User: The target is a YfcL family protein from Oceanospirillaceae.

Target sequence: MSEFLKSADLAYTNLSQREMAAGDNTDLLFFLSYLLGHLSLVSSCDQAEDLDATALTLGMDKSLEAAFAVDRLSDQDKDGIKSLWQEIVAEIRL

Starting antibody Fv, numbered sequentially along each chain: VH: QVQLQESGPGLVKPSQTLSLTCSFSGFSLSTPGRMVGWIRQPSGKGLEWLAHIDWEDEKNYNPSLKSRLTISKDTSKNQVSLKITSVTAADTAVYFCARMLTNKDPNPSWGQGTLVTVSS VL: DIQMTQSTSSLSASVGDRVTITCRASQSIIPYLNWYQQKPGKAVKLLIYWVKFLQSGVPSRFSGSGSGTDYTLTISSLQQEDFATYFCQQDRGSTSTFGQGTKLEIK

In silico complex, binder last:
Amino acid sequence: MSEFLKSADLAYTNLSQREMAAGDNTDLLFFLSYLLGHLSLVSSCDQAEDLDATALTLGMDKSLEAAFAVDRLSDQDKDGIKSLWQEIVAEIRL
Amino acid sequence: QVQLQESGPGLVKPSQTLSLTCSFSGFSLSTPGRMVGWIRQPSGKGLEWLAHIDWEDEKNYNPSLKSRLTISKDTSKNQVSLKITSVTAADTAVYFCARMLTNKDPNPSWGQGTLVTVSS
Amino acid sequence: DIQMTQSTSSLSASVGDRVTITCRASQSIIPYLNWYQQKPGKAVKLLIYWVKFLQSGVPSRFSGSGSGTDYTLTISSLQQEDFATYFCQQDRGSTSTFGQGTKLEIK
């Protein structure tokens, strides 16, 4: 597996574990669902076997920026989503 | 306990204005993140979202019907109203009001619906 | 402007079957996909919100999955009380749209 796909798998695993631990924390459940969905879109690209781990973070940043322009999110929601993604990036050592 | 009750005329003649009222209890539309909306269902057909109004008085309408729809609220009475102008037989449906699902509250609640028939 | 398509309008199945209902959006709606159940004479009931989270009181035999534009509702072992019409809904942005519905009938 490429470093891109390995990193995507680690991010999926981490986000899924956080989802199982989230209880009824509505904001956290929304942020996790948001990130898991975008991760699925980004990691399903045609060139996934040729990409490195930097391509994952660049792809996610681009995907989230484009979605923030369209989705009706408060500033707190945008900050929460970005902060959570940066926690994942740090935990999987990207 | 959250409850929503629709009230309407039952029968409306073509070209007239249909007026609906949703009376609710167990929550307030002044609470941040709250949103109430209207959905309709013609007999044997699917659900069609019409409009919603939130705690900040932000109003959104189904684009295909927007020119005929008006939603409003009276927060002190716990009521939301919908008007549909220039009705035809295509507006015959069961009309539901609902506390809508939102990012802040994934616990919607629907009324039982009220039938409105458009007939001469 | 987002269209929701449930390509199967009616589905026949037996108690105990695994049933999958599909829904397609005309553009990405992530994570704004919800599933509703409607039975005659009953209030419309939310089953699943934000793709995969079960509403309180919904049996664990129900599950949701999907991403981007393609979504599924799965009933792992169909029960007699599950015969109903199922709607997907998107609520991205300022508008909302339902799929046409899939009626699940006794075989």

Model: Every structure described here, and every rise, fall or lack of change in affinity, is a computed estimate rather than a measurement.

User: What does heavy N103P, in CDR-H3, do?

Model: Predicted affinity falls, so the starting design remains the running best. Both asparagine and proline rest against target F30, and that contact does not explain the drop. Proline lacks the polar amide and restricts the backbone, either of which may suit this loop poorly.

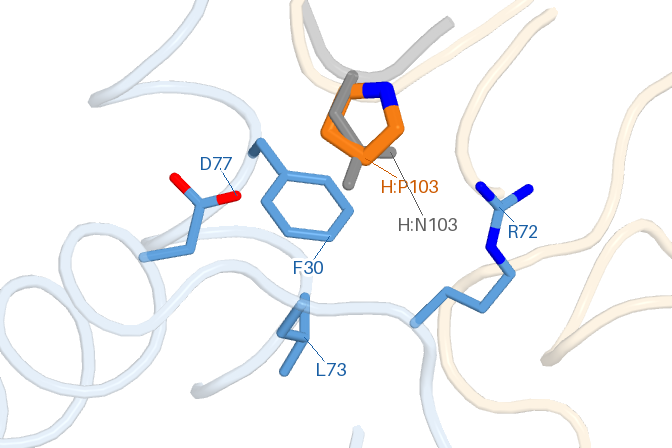
Heavy N103P is shown with the old side chain in gray, the new one in orange, and target F30, R72, L73 and D77 in blue. These views use one predicted model apiece and draw its polar contacts as dashes; a bond that most other predictions lack is treated as absent in the text.

User: How about light K52S in CDR-L2 together with light S94T in CDR-L3?

Model: Predicted affinity holds about level, and neither edit is kept. Serine at light 52 gives up the lysine's salt bridge to target E19. Meanwhile, threonine at light 94 grazes target R72, where serine had no lasting contact, and heavy N103 gains a hydrogen bond to that arginine's backbone. The loss and the gains may offset each other.

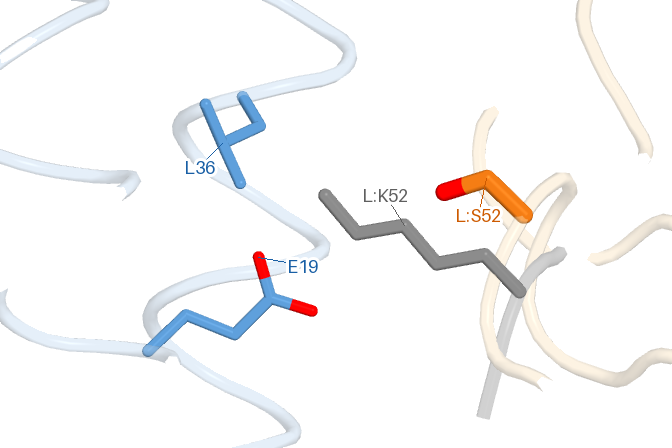
Light K52S is shown with target E19 and L36.

User: And light S94G by itself?

Model: There is no clear change in predicted affinity, so the running best stands. Glycine comes into faint contact with target R72. The serine it replaces has no stable partner on the target, which is probably why its hydroxyl can be spared.

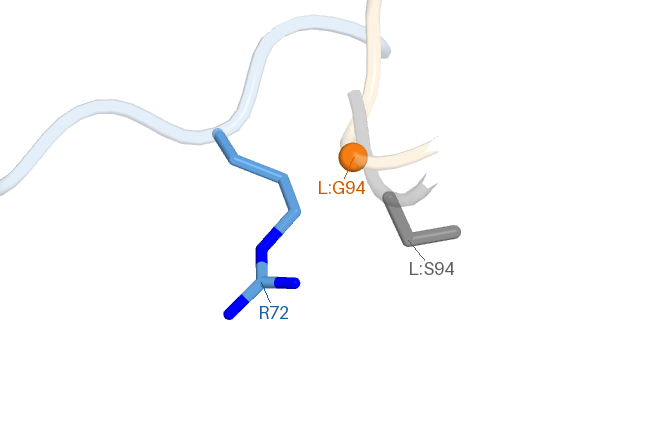
Light S94G appears beside target R72.

User: What if that side chain is longer, as in light S94M?

Model: Again predicted affinity stays about the same, and serine is retained. Even methionine only brushes target R72. With such different sizes tolerated, light 94 looks peripheral to the interface.

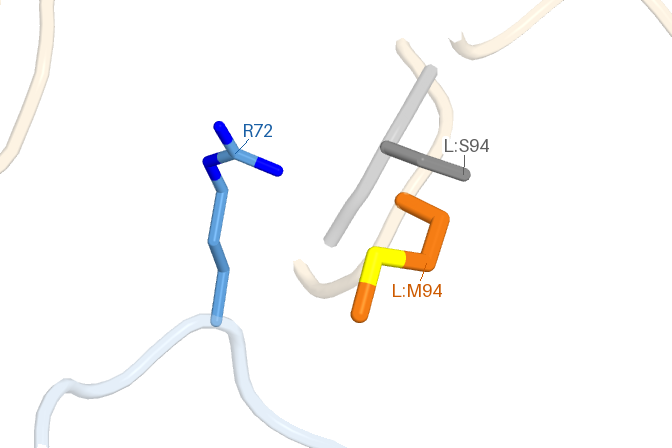
Light S94M is drawn with target R72.

User: What happens with heavy M35E in CDR-H1 plus light I29V in CDR-L1?

Model: Predicted affinity rises, and this mutant becomes the running best. Methionine at heavy 35 has no persistent target contact, whereas the negatively charged glutamate forms a salt bridge with target R72, which already pairs with heavy E58. Heavy N103 also gains a hydrogen bond to the backbone of target R72. Light 29 engages the target with neither side chain, so the new charge pair is the likelier cause, although the two edits are not tested apart.

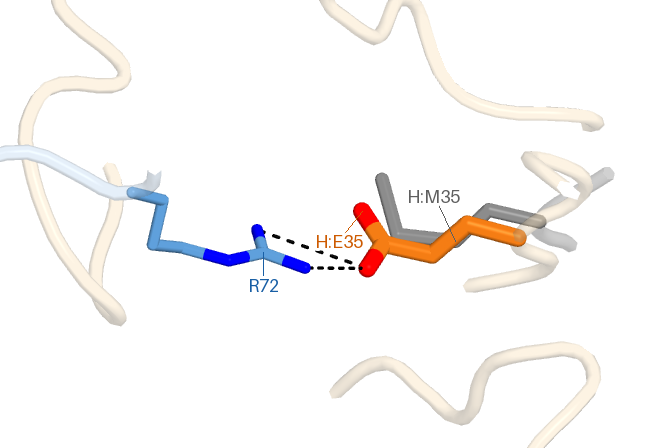
Heavy M35E is shown next to target R72.

User: With those two edits in place, what does light K52L do?

Model: It makes predicted affinity fall, so lysine stays. The salt bridge to target E19 disappears, and leucine finds no lasting contact in exchange. Serine loses the same bridge in the earlier, neutral double mutant, but there contacts gained elsewhere may compensate.

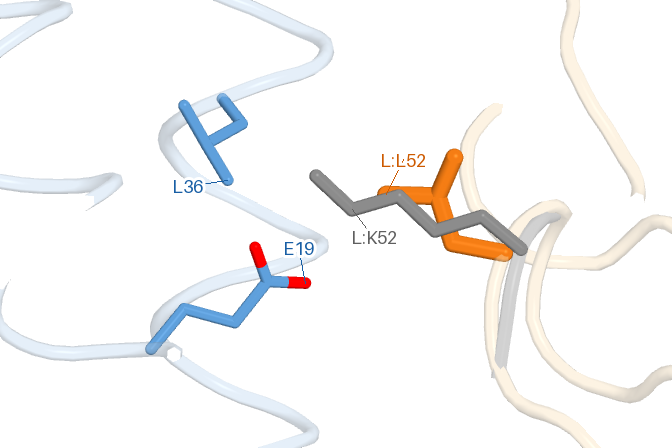
Light K52L appears with target E19 and L36.

User: How does light W50I in CDR-L2 fare alongside light G93D in CDR-L3?

Model: Predicted affinity falls sharply, and both edits are dropped. Light W50 lies against target L29 and F30 and has a backbone hydrogen bond with target S33, while isoleucine keeps only the F30 contact. At light 93, glycine skims target V70 and R72, and aspartate skims only the latter. Light R92 gains a backbone-to-backbone hydrogen bond with target R72, but heavy N103 loses its own bond to that residue. Removing the broad indole from the target helix is a plausible cause, though the aspartate may contribute.

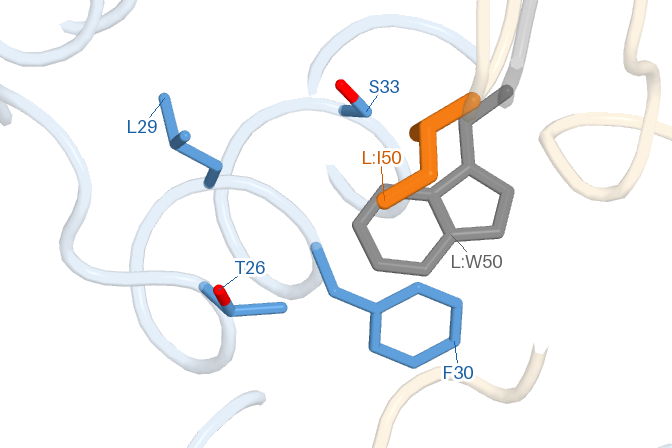
Light W50I is drawn with target T26, L29, F30 and S33.

User: What about combining heavy N103T, light Y32K in CDR-L1, and light W50V?

Model: The fall in predicted affinity is large, leaving the running best unchanged. This mutant cannot be placed reliably on the target, so its contacts are unknown. All three original residues touch target F30. In addition, heavy N103 hydrogen bonds to target D77 and the R72 backbone, light Y32 meets target Y34 and D71, and light W50 engages target L29 and S33. Changing so much around one patch may undo the fit, but no single edit can be blamed.

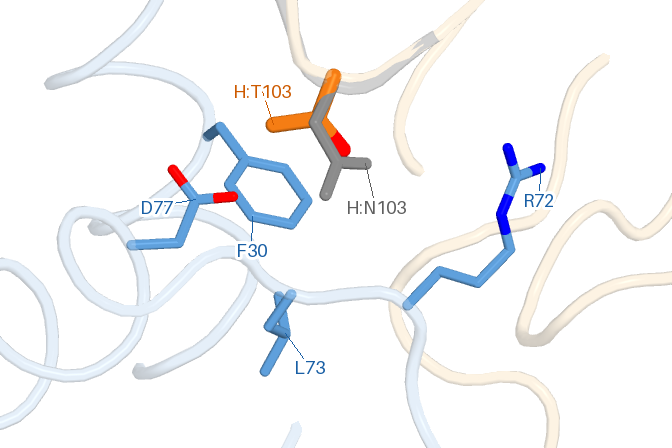
Heavy N103T, with the mutant laid onto the earlier design's pose, is shown with target F30, R72, L73 and D77.

User: What is the effect of light R92H in CDR-L3?

Model: Predicted affinity falls steeply, and arginine is retained. Light R92 both leans on target D71 and forms a salt bridge with it, whereas histidine offers only a hydrogen bond. Since histidine is shorter and mostly uncharged, this single edit suggests that reach and positive charge matter here.

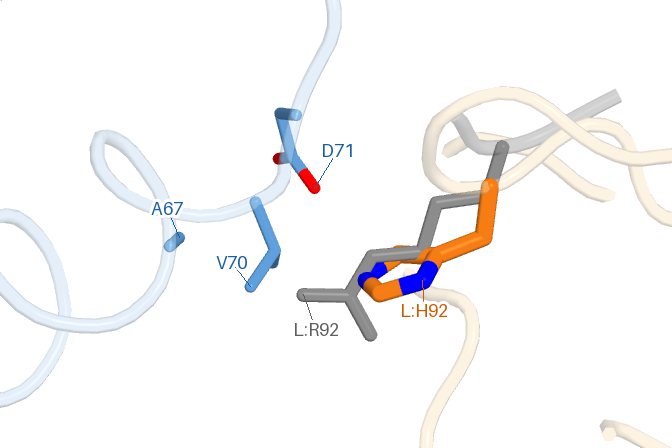
Light R92H appears with target A67, V70 and D71.

User: And heavy H52Y, in CDR-H2?

Model: Predicted affinity is essentially unchanged, so the edit is not carried forward. Histidine only grazes target R72, while tyrosine sits against it and adds a hydrogen bond. The contacts do not explain why this closer engagement brings no benefit.

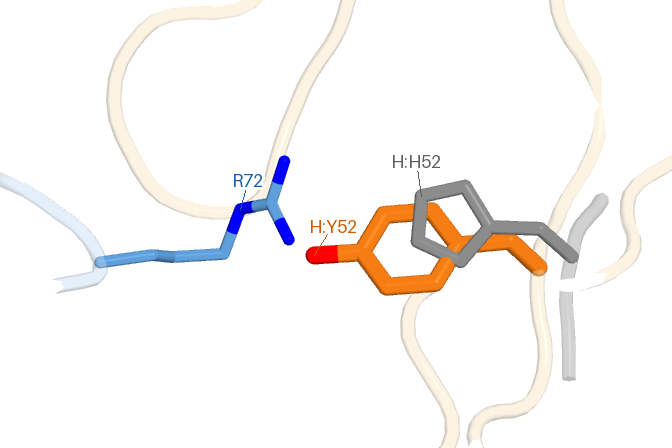
Heavy H52Y is shown beside target R72.

User: What does heavy N103G do?

Model: Predicted affinity falls a long way, and asparagine stays. Glycine makes neither of the hydrogen bonds to target D77 and the R72 backbone, and it hardly reaches target F30. A new backbone hydrogen bond between light G93 and target R72 evidently does not make up for this. Added loop flexibility may also carry a cost.

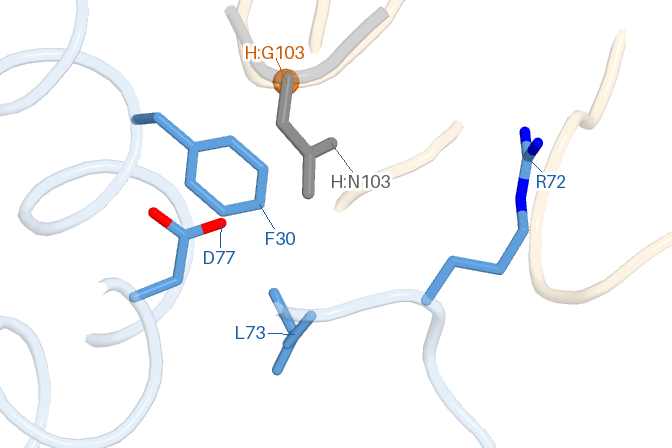
Heavy N103G is drawn with target F30, R72, L73 and D77.

User: How does heavy N103P behave on the present running best?

Model: Predicted affinity falls here too, and the edit is discarded. Proline gives up the hydrogen bonds to target D77 and the R72 backbone but still rests on target F30. Keeping that nonpolar contact may be why it costs less than glycine.

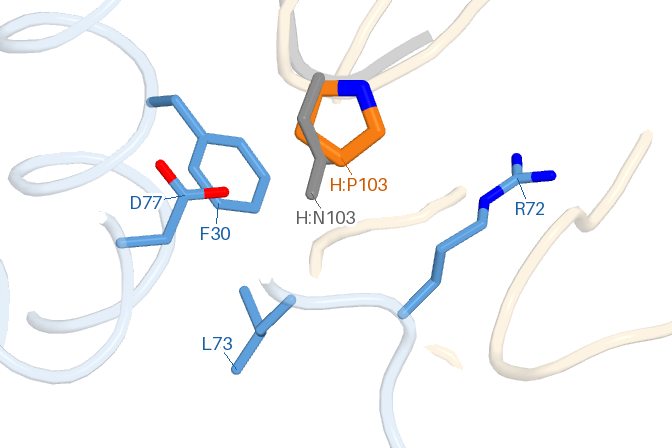
Heavy N103P appears among target F30, R72, L73 and D77.

User: What about heavy P106A in CDR-H3 with light Y32H?

Model: For this pair predicted affinity falls, so neither is kept. Heavy P106 sits snugly against target T26, which alanine only brushes. Histidine at light 32 keeps target F30 but loses the tyrosine's contacts with target Y34 and D71. Either edit, or both, could be responsible.

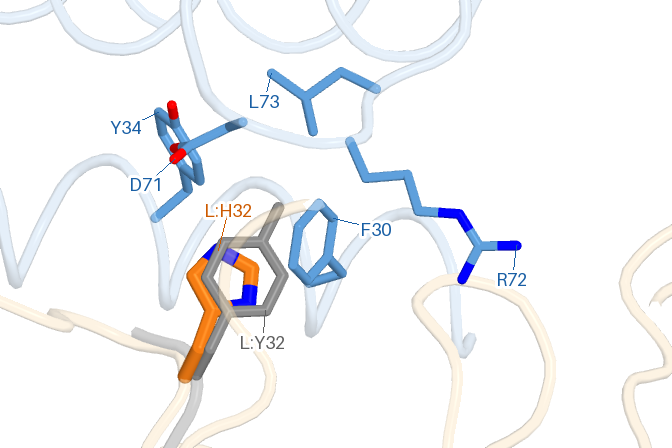
Light Y32H is shown with target F30, Y34, D71, R72 and L73.

User: And light Y32Q alone?

Model: Predicted affinity hardly moves, and the running best keeps its tyrosine. Glutamine also holds target F30 while losing target Y34 and D71, and heavy N103 loses its bond to the target R72 backbone. Those contacts therefore seem dispensable here. That casts some suspicion on heavy P106A in the previous mutant, though histidine need not behave like glutamine.

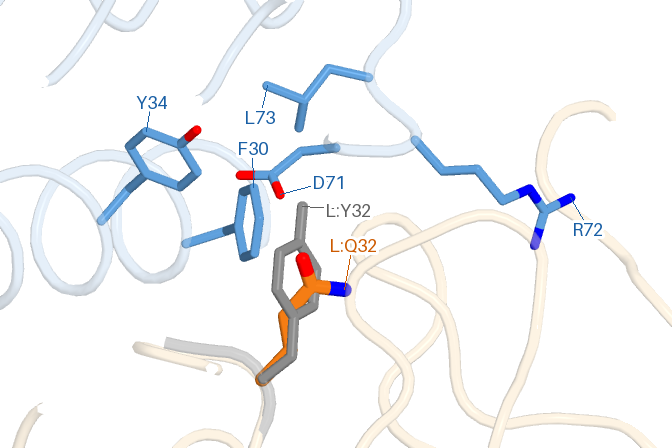
Light Y32Q is drawn with target F30, Y34, D71, R72 and L73.

User: What comes of heavy E35M, heavy P106I and light V29I together?

Model: Predicted affinity falls, and the mutant is set aside. It reverses both accepted edits while also changing heavy 106. Methionine at heavy 35 trades the salt bridge with target R72 for a glancing touch, isoleucine at heavy 106 loosens the contact with target T26, and light 29 remains uninvolved. Heavy N103 loses its bond to the target R72 backbone, while light G93 gains a backbone hydrogen bond with that arginine. The result fits a role for both heavy E35 and heavy P106 without separating them.

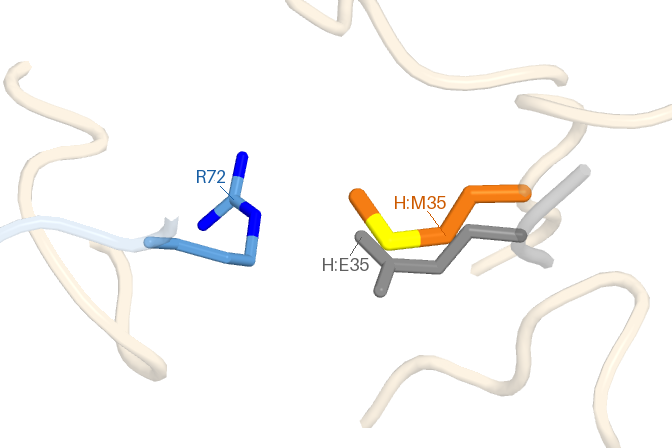
Heavy E35M appears next to target R72.

User: How about heavy T31S in CDR-H1, heavy P108A in CDR-H3, and light Y32K?

Model: Predicted affinity rises, so all three edits join the running best. Neither heavy position has a stable target contact before or after. Lysine at light 32 stays against target F30 but gives up target Y34 and D71, and light R92 gains a backbone-to-backbone hydrogen bond with target R72. The contacts only partly explain the gain: the loops may settle differently, or lysine may suit the acidic target, but no edit is isolated. Light Y32K also occurs in the earlier triple mutant that falls so far, a reminder that a combined result says little about each member.

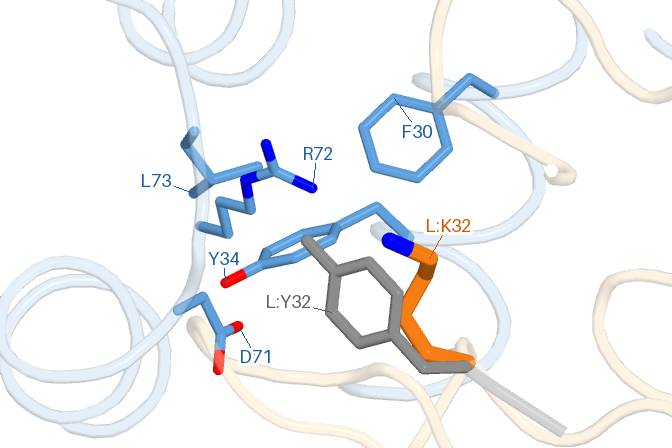
Light Y32K is shown among target F30, Y34, D71, R72 and L73.

User: What does heavy D54E, in CDR-H2, do to that design?

Model: Predicted affinity is about the same, and aspartate stays. Heavy D54 forms a salt bridge with target R72, whereas the longer glutamate makes only marginal contact. Other acidic heavy-chain residues around that arginine may cushion the loss.

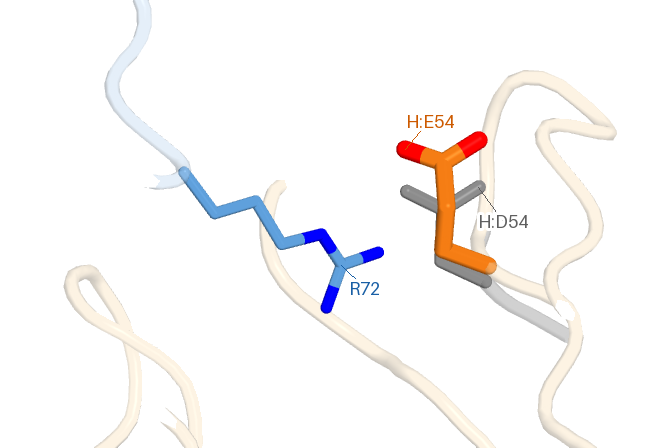
Heavy D54E is drawn beside target R72.

User: And light F53R, in CDR-L2?

Model: With this edit predicted affinity rises, giving a new running best. Phenylalanine lies against target E19 and L29. Arginine preserves the contact with L29 and forms a salt bridge to E19. It probably suits this mixed surface because its hydrocarbon stem can meet the leucine while its charged tip pairs with the glutamate.

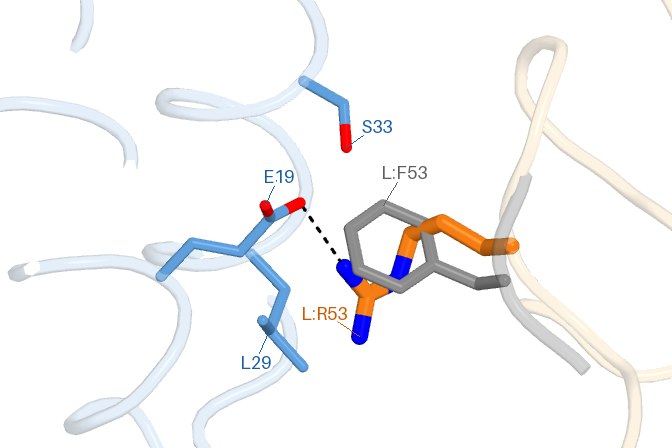
Light F53R appears with target E19, L29 and S33.

User: Which design is best overall?

Model: It is the one carrying heavy T31S, M35E and P108A with light I29V, Y32K and F53R. Its predicted affinity is far above that of the start, and its interface is modelled with confidence.

Final design: VH: QVQLQESGPGLVKPSQTLSLTCSFSGFSLSSPGREVGWIRQPSGKGLEWLAHIDWEDEKNYNPSLKSRLTISKDTSKNQVSLKITSVTAADTAVYFCARMLTNKDPNASWGQGTLVTVSS VL: DIQMTQSTSSLSASVGDRVTITCRASQSVIPKLNWYQQKPGKAVKLLIYWVKRLQSGVPSRFSGSGSGTDYTLTISSLQQEDFATYFCQQDRGSTSTFGQGTKLEIK

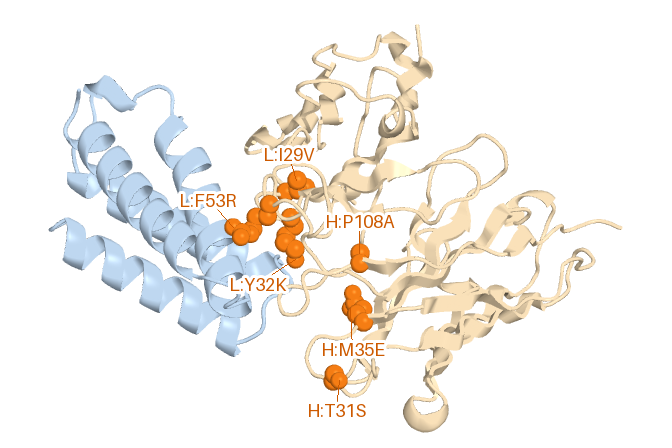
The whole final complex is shown with the target in pale blue, the binder in pale orange, and the side chains that differ from the start as orange spheres.

User: What does this target want from a binder?

Model: The predictions favor complementary charges around a well-covered target F30. Target R72 takes acidic partners at heavy E35, D54 and E58, with heavy H52 alongside. The target's acids take long, positive side chains: light R92 for D71, light K52 and R53 for E19, and heavy K104 for D27, though that last pairing is untested.

At target F30, the favored residues are a broad aromatic at light 50 and an asparagine at heavy 103, which also hydrogen bonds to target D77 and the R72 backbone. Light 32 touches the same phenylalanine but need not be aromatic. Heavy P106 covers target T26, while the unedited light I30, P31 and S67 extend the interface along the target helix from S33 to L41.

The predictions argue against glycine or proline at heavy 103, histidine at light 92 and leucine at light 52. Less directly, because those edits come in combinations, they discourage shrinking light W50 or replacing heavy P106. They show little to gain from varying light 94, or from tyrosine at heavy 52 or glutamate at heavy 54.